# Editing a minibinder against a glutaredoxin family protein

The target is a glutaredoxin family protein, or one domain of it, from a Chloroflexota bacterium.

Target sequence: MAEIRGYVEGSHAEHEVLLYALSTCIWCRKTRQFLESEGVAFKFVYVDLVDPEERKAIRKHIRQFSDRMAFPTLIVDDEKCIVGVKPDAIKARLGL

Starting binder, 92 residues: DELAELERRFMEGAFNEESIERLARYYRREGGDPRALASFFRSYLSSLAILEPDARRFRRVARQVRRLASRYPSEDRRILLREVRRAERLRQ

Computed backbone of the complex, before any changes:
Amino acid sequence: MAEIRGYVEGSHAEHEVLLYALSTCIWCRKTRQFLESEGVAFKFVYVDLVDPEERKAIRKHIRQFSDRMAFPTLIVDDEKCIVGVKPDAIKARLGL
Amino acid sequence: DELAELERRFMEGAFNEESIERLARYYRREGGDPRALASFFRSYLSSLAILEPDARRFRRVARQVRRLASRYPSEDRRILLREVRRAERLRQ
């Protein structure tokens, strides 16, 4: 049974990191693997596995930070949104 | 190089109906694995099903991928069509 949401521990827990992803998305897997390889603590939600009401709420949440919407999307400290597969931007934001 | 540009277009929200045809031609021309194409379409169609507000556009894209799938041998065609059906269900 696939986890719909979870928390991945890591030695870099200085920032609150939330990954919105699709369980079927190859780019989302790349971003998750990158976060894990860098030792970043993060929460994740597989948006394709949540119910429609929660999907609607998630779209609103991402919209608060970005007019452009795609998966994966990373929300950092509830302040910054990084849309797409951007390891350099993630490293810069998290001080890695 | 063309695959990297198409991936960039996808991640920036610029991937569109023309991009679908370019991606399919890229994989055909380079002798690429249709399963890799199906994986890309799985990612794209799922994202579109959740994020695209225009139902007409979603239906148009679904039809386009179905037409594309008909150009493939039966096993690969089935894999591509499965991704379209998955996206249609997710959109419901």
């Amino acid at each position: 049974m696939a986890e719909i949401r979870g928390y991945v521990e890591g030695s870099h827990a200085e920032h609150e990191v939330l990954l919105y992803a699709l369980s079927t998305c190859i780019w989302c897997r790349k971003t998750r693997q990158f976060l894990e390889s860098e030792g970043v603590a993060f929460k994740f939600v597989y948006v394709d596995l949540v119910d429609p009401e929660e999907r609607k709420a998630i779209r609103k949440h991402i919209r608060q930070f970005s007019d452009r919407m795609a998966f994966p999307t990373l929300i950092v400290d509830d302040e910054k949104c990084i849309v797409g597969v951007k390891p350099d931007a993630i490293k810069a934001r998290l001080g890695l | 190089d063309e695959l990297a540009e198409l991936e960039r277009r996808f991640m920036e929200g610029a991937f569109n109906e023309e991009s679908i045809e370019r991606l399919a031609r890229y994989y055909r021309r380079e002798g690429g694995d249709p399963r890799a194409l199906a994986s890309f379409f799985r990612s794209y169609l799922s994202s579109l099903a959740i994020l695209e507000p225009d139902a007409r556009r979603f239906r148009r894209v679904a039809r386009q991928v179905r037409r594309l799938a008909s150009r493939y041998p039966s096993e690969d065609r089935r894999i591509l069509l499965r991704e379209v059906r998955r996206a249609e269900r997710l959109r419901q």

The site spans helices and loops. At the start, target Trp27 meets binder Glu7, Phe10 and Met11 (helix 1) and Phe40 and Ser43 (helix 3). Binder Ile50 and Leu51 (helix 3) cover a patch around target Arg59 and Phe71, while binder Leu90 (helix 5) rests against target Asp48.

All structures and effects are computed, and none is experimentally confirmed. Each mutant is made from, and compared with, the best design so far.

## R42H

In the R42H mutant, predicted binding is about as strong as in the starting design. Like arginine, histidine at this helix 3 position lies against target Thr24, and it adds a hydrogen bond there. Binder Leu51 loses target Arg59, however, and the edit is not kept.

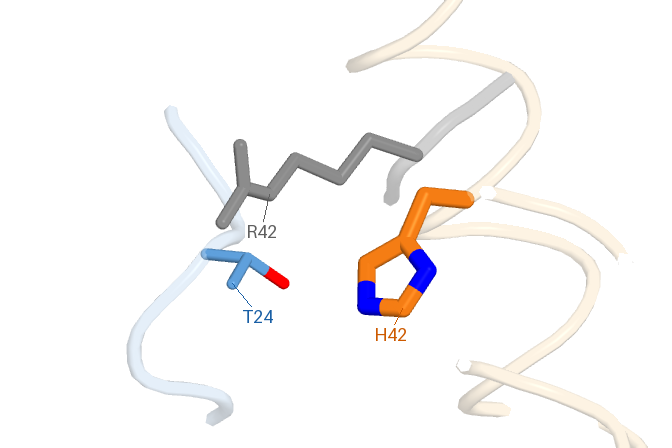
R42H beside target Thr24, with the old side chain gray, the new one orange and target residues blue. Each close-up shows one of several predicted models, with close polar atoms joined by dashes; some don't hold up in repeat predictions, and the text doesn't count them.

## L90Q

With L90Q, predicted binding goes down. Leucine packs against target Asp48, whereas the glutamine mutant cannot be placed reliably, suggesting that this contact favors a nonpolar side chain.

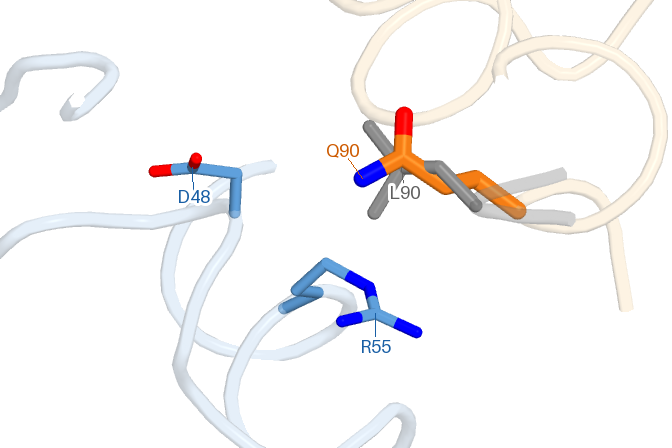
L90Q with target Asp48 and Arg55.

## R42L/I50E

The predicted effect of R42L/I50E is a large reduction in target engagement. No dependable pose emerges. Binder Ile50 normally contacts target Val47, Asp48, Arg55 and Phe71, and burying a charge there could be costly, but the two edits cannot be separated.

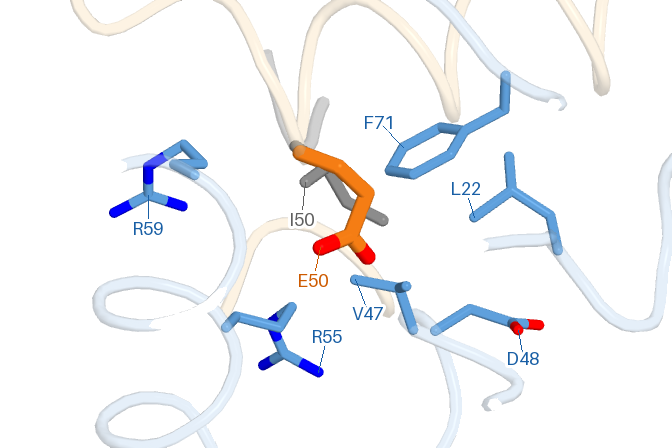
I50E, laid onto the earlier design's pose, with target Val47, Asp48, Arg55 and Phe71.

## F10I/L51Y

Following F10I/L51Y, the modelled complex shows severely impaired binding. Its geometry is uncertain. Isoleucine removes an aromatic partner of target Trp27, while tyrosine may crowd leucine's place against target Arg59, Met69, Ala70 and Phe71. Either could be responsible.

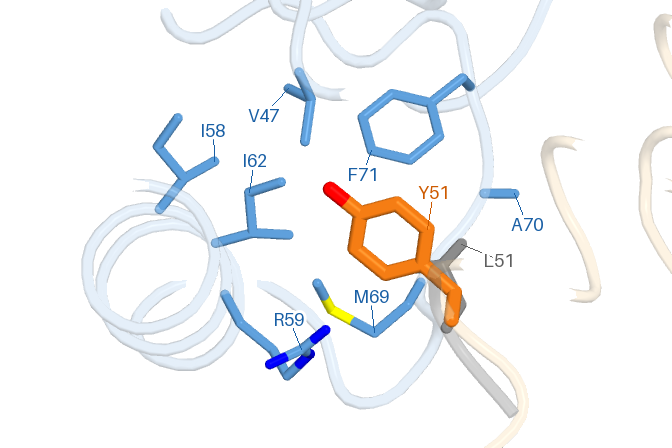
L51Y among target Arg59, Met69, Ala70 and Phe71.

## F40Y

In the F40Y mutant, predicted binding is stronger, making it the best design so far. Tyrosine only grazes target Trp27, where phenylalanine packed. Binder Leu51 loses target Arg59, but hydrogen bonds appear between the backbones of binder Met11 and target Val85, and between binder Arg42 and target Thr24. The benefit may therefore be indirect.

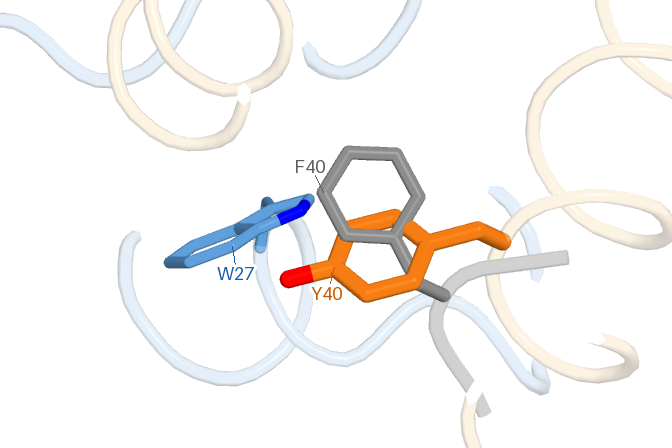
F40Y beside target Trp27.

## L90E

With L90E, predicted binding falls sharply. Binder Leu90 now lies against target Asp48 and Arg55; glutamate leaves both and merely brushes target Thr24. Both recently gained hydrogen bonds disappear. As with glutamine, lost nonpolar packing is a plausible cause, here perhaps compounded by charge repulsion.

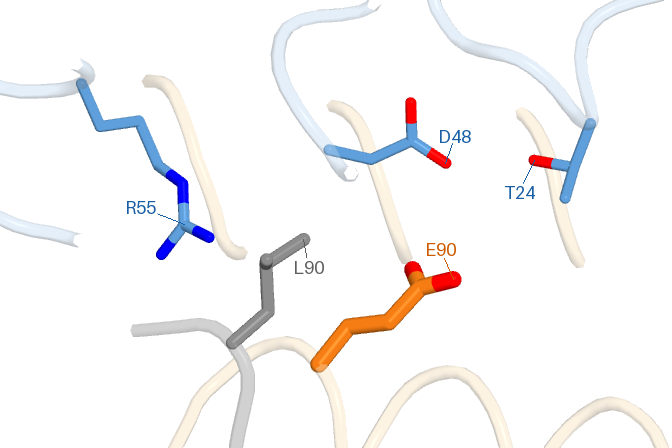
L90E with target Thr24, Asp48 and Arg55.

## G13Y/L51Q

The predicted effect of G13Y/L51Q is much weaker engagement. The binder has no trustworthy placement. Tyrosine adds bulk to a loop skimming target Arg68 and Ala70, and glutamine brings a polar group to target Met69 and Phe71. Neither edit is isolated.

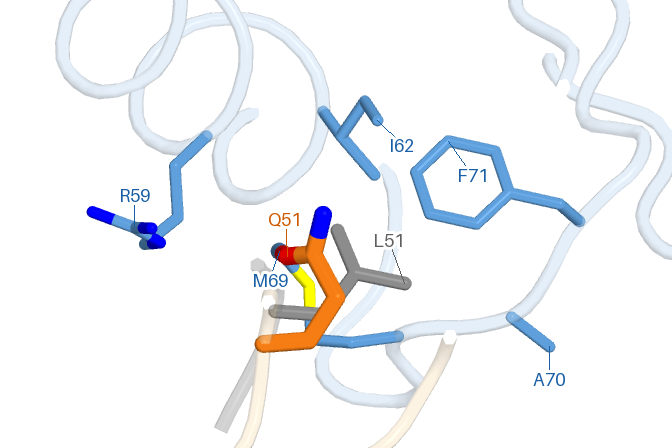
L51Q with target Met69, Ala70 and Phe71.

## E7L

Following E7L, the modelled complex shows greatly impaired binding. Glutamate only skims target Trp27, and leucine finds no stable partner. Binder Arg42 loses its hydrogen bond and binder Leu90 leaves target Arg55, but these changes hardly explain so large a drop.

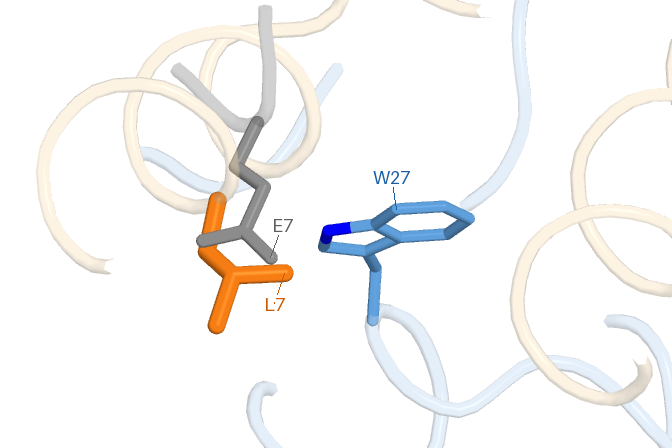
E7L near target Trp27.

## M11Y

In the M11Y mutant, predicted binding is weaker. Tyrosine retains methionine's packing against target Trp27 and Val85 and adds a hydrogen bond to Trp27, but the backbone bond to Val85 is lost. The ring may hold the two backbones apart.

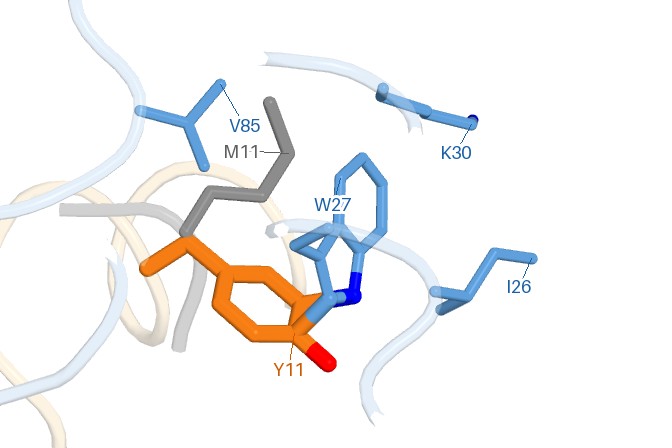
M11Y with target Trp27 and Val85.

## M11E/I50A/L51F

With M11E/I50A/L51F, predicted binding drops steeply. No reliable pose remains. The edits put a charge beside target Val85, trim a side chain covering target Val47, and enlarge one facing target Met69. Their individual costs are unknown.

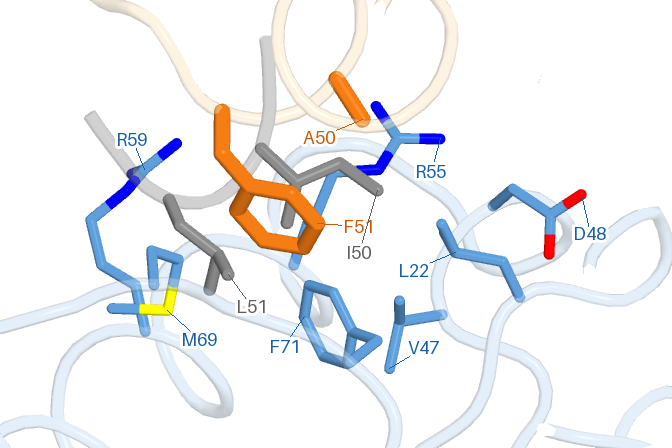
L51F and I50A with target Val47, Met69 and Phe71.

## S46N

The predicted effect of S46N is reduced engagement. Serine in helix 3 grazes target Leu22, and asparagine also brushes target Thr24. Binder Arg42 loses its hydrogen bond to Thr24 and binder Leu90 leaves target Arg55, so the larger side chain may nudge the binder aside.

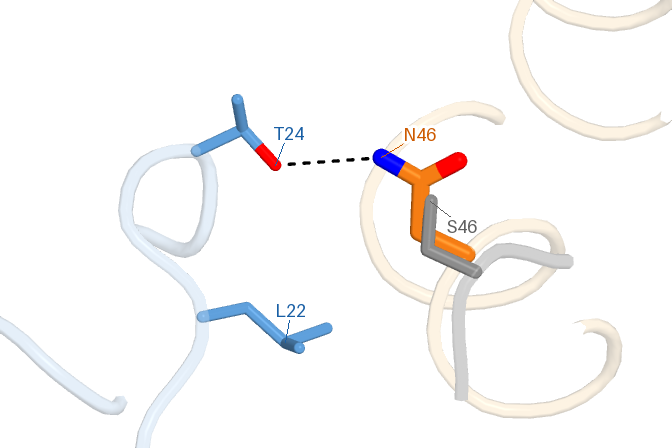
S46N near target Leu22 and Thr24.

## M11E/E12P

Following M11E/E12P, the modelled complex shows impaired binding. Binder Glu11 forms a salt bridge with target Lys86, and binder Pro12 lies against target Trp27. These apparently fail to repay the lost packing at position 11 and the lost backbone hydrogen bonds to target Val85 and Arg68.

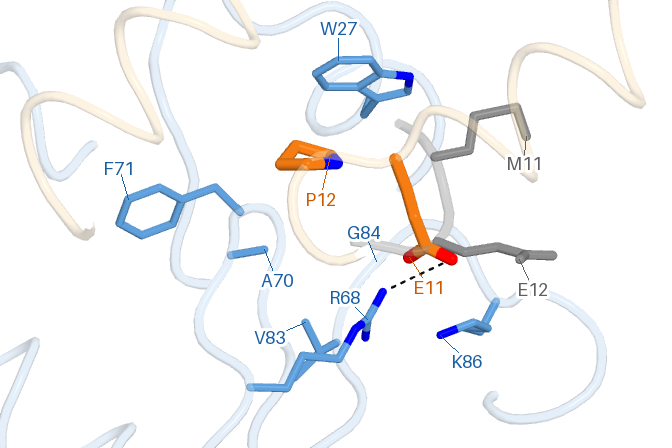
M11E and E12P with target Trp27, Arg68 and Lys86.

## L90E/Q92T

In the L90E/Q92T mutant, predicted binding is far weaker. Binder Glu90 trades leucine's packing for a negative charge near target Asp48, while threonine, like the glutamine it replaces, scarcely reaches target Pro52. L90E alone suffices for a large loss, making it the likely cause.

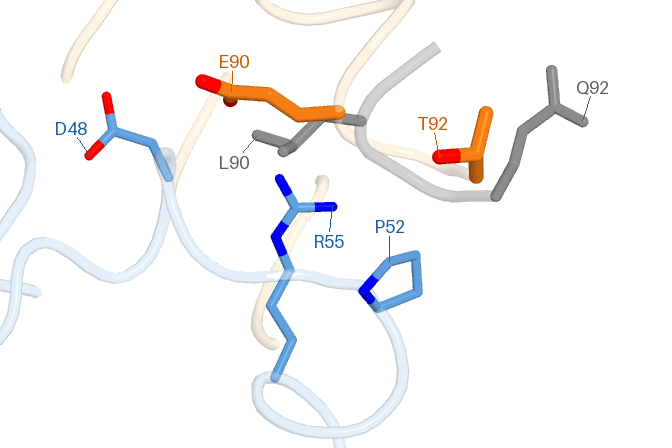
L90E and Q92T with target Asp48, Pro52 and Arg55.

## R42T

With R42T, predicted binding goes down. Threonine gives up arginine's packing and hydrogen bond with target Thr24, despite a new salt bridge between binder Arg86 and target Asp48. Since histidine made both contacts with Thr24 and was tolerated, threonine may be too short.

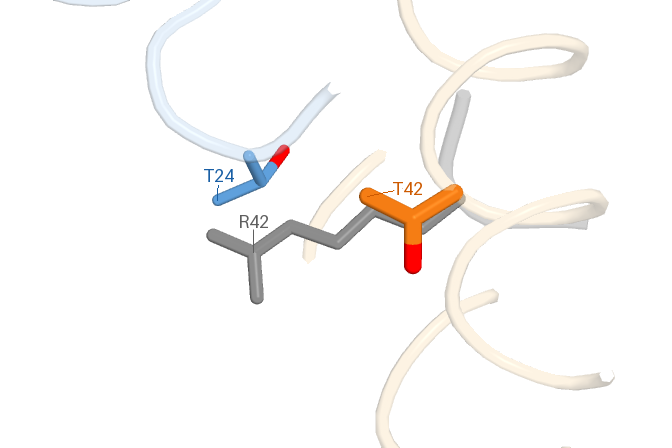
R42T beside target Thr24.

## M11V/L90Q

The predicted effect of M11V/L90Q is a large loss of engagement. The pose is unresolved. L90Q already proved unfavorable in the starting design, and valine, which suits helices poorly, may further disturb the contact with target Trp27 and Val85.

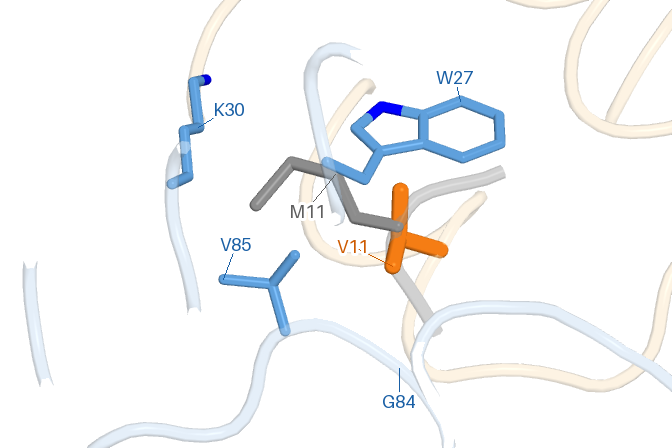
M11V with target Trp27 and Val85.

## M11A/S43T/P53E

Following M11A/S43T/P53E, the modelled complex shows improved binding, and all three edits are carried forward. Alanine preserves methionine's packing against target Trp27 and Val85 and the backbone bond to Val85. Threonine packs against target Cys25, which serine only grazed. Glutamate replaces a loop proline lacking stable contacts and forms a salt bridge with target Arg59. No single edit can be credited.

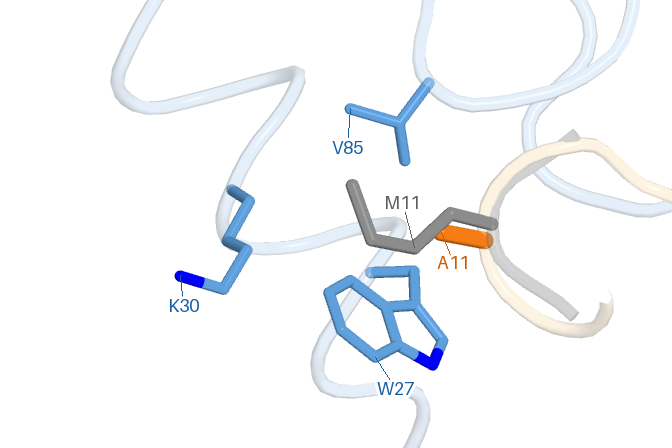
M11A with target Trp27 and Val85.

## S47A

In the S47A mutant, predicted binding is stronger, and the edit is kept. Serine in helix 3 only brushes target Leu22 and Phe71, whereas alanine packs against Phe71. Binder Leu48 gains target Met69, and binder Leu51 gains target Arg59 and Ile62. Removing a hydroxyl probably lets the helix settle onto this nonpolar surface.

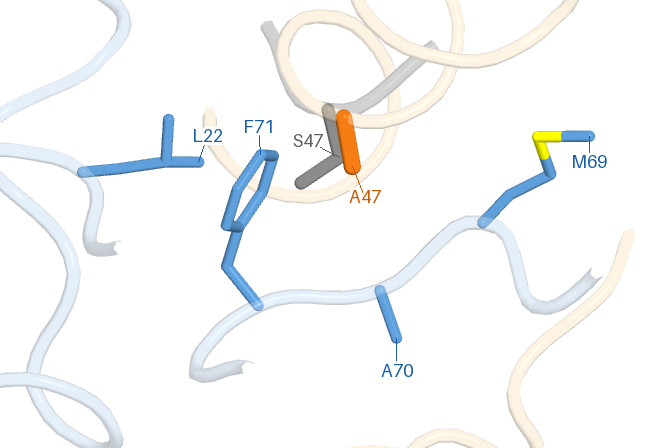
S47A with target Leu22, Met69 and Phe71.

## F15Q/S39A

With F15Q/S39A, predicted binding goes up, and both edits are kept. Neither original residue has a lasting target contact. Glutamine, in a loop, lies against target Ala70 and hydrogen-bonds to the backbone of target Phe71, which a phenylalanine side chain cannot do. Alanine in helix 3 grazes target Trp27, and binder Thr43 shifts from target Cys25 to Trp27. The edits' contributions are not separated.

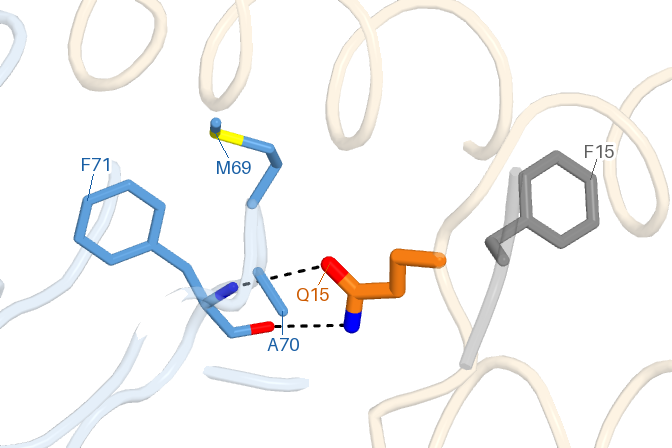
F15Q with target Met69, Ala70 and Phe71.

## What the predictions favor

The best design overall carries M11A/F15Q/S39A/F40Y/S43T/S47A/P53E. It has a confidently modelled interface and is predicted to bind far better than the starting design.

Final sequence: DELAELERRFAEGAQNEESIERLARYYRREGGDPRALAAYFRTYLSALAILEEDARRFRRVARQVRRLASRYPSEDRRILLREVRRAERLRQ

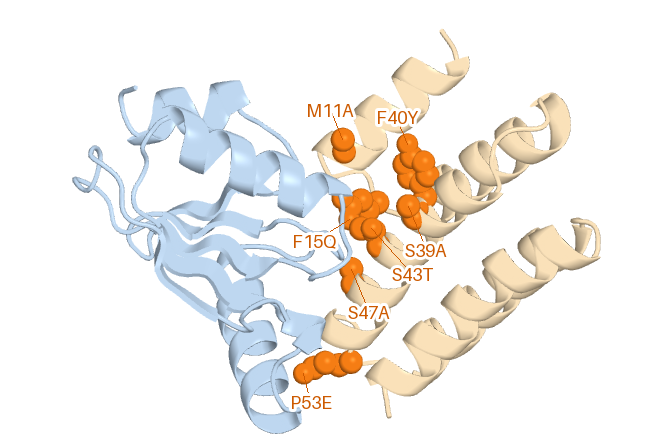
The final complex, with the target pale blue, the binder pale orange and side chains that differ from the start as orange spheres.

The predictions favor two packed patches. Binder Phe10, Ala11, Tyr40 and Thr43 surround target Trp27, and position 11 appears to need a side chain that permits backbone pairing with target Val85. Nonpolar binder Ala47, Leu48, Ile50 and Leu51 together cover target Val47, Met69 and Phe71. Leucine is preferred at binder position 90, against target Asp48.

Polar contacts complete the interface: binder Gln15 reaches the backbone of target Phe71, binder Glu53 pairs with target Arg59, and the backbones of binder Gly13, Ile50 and Leu51 bond to target Arg68, Arg59 and Arg63, respectively.

The predictions disfavor glutamine or glutamate at binder position 90, tyrosine at 11, leucine at 7, asparagine at 46, and threonine at 42, where arginine or histidine serves. Replacing binder Ile50 or Leu51 also looks risky, although those edits appear only in combination with others.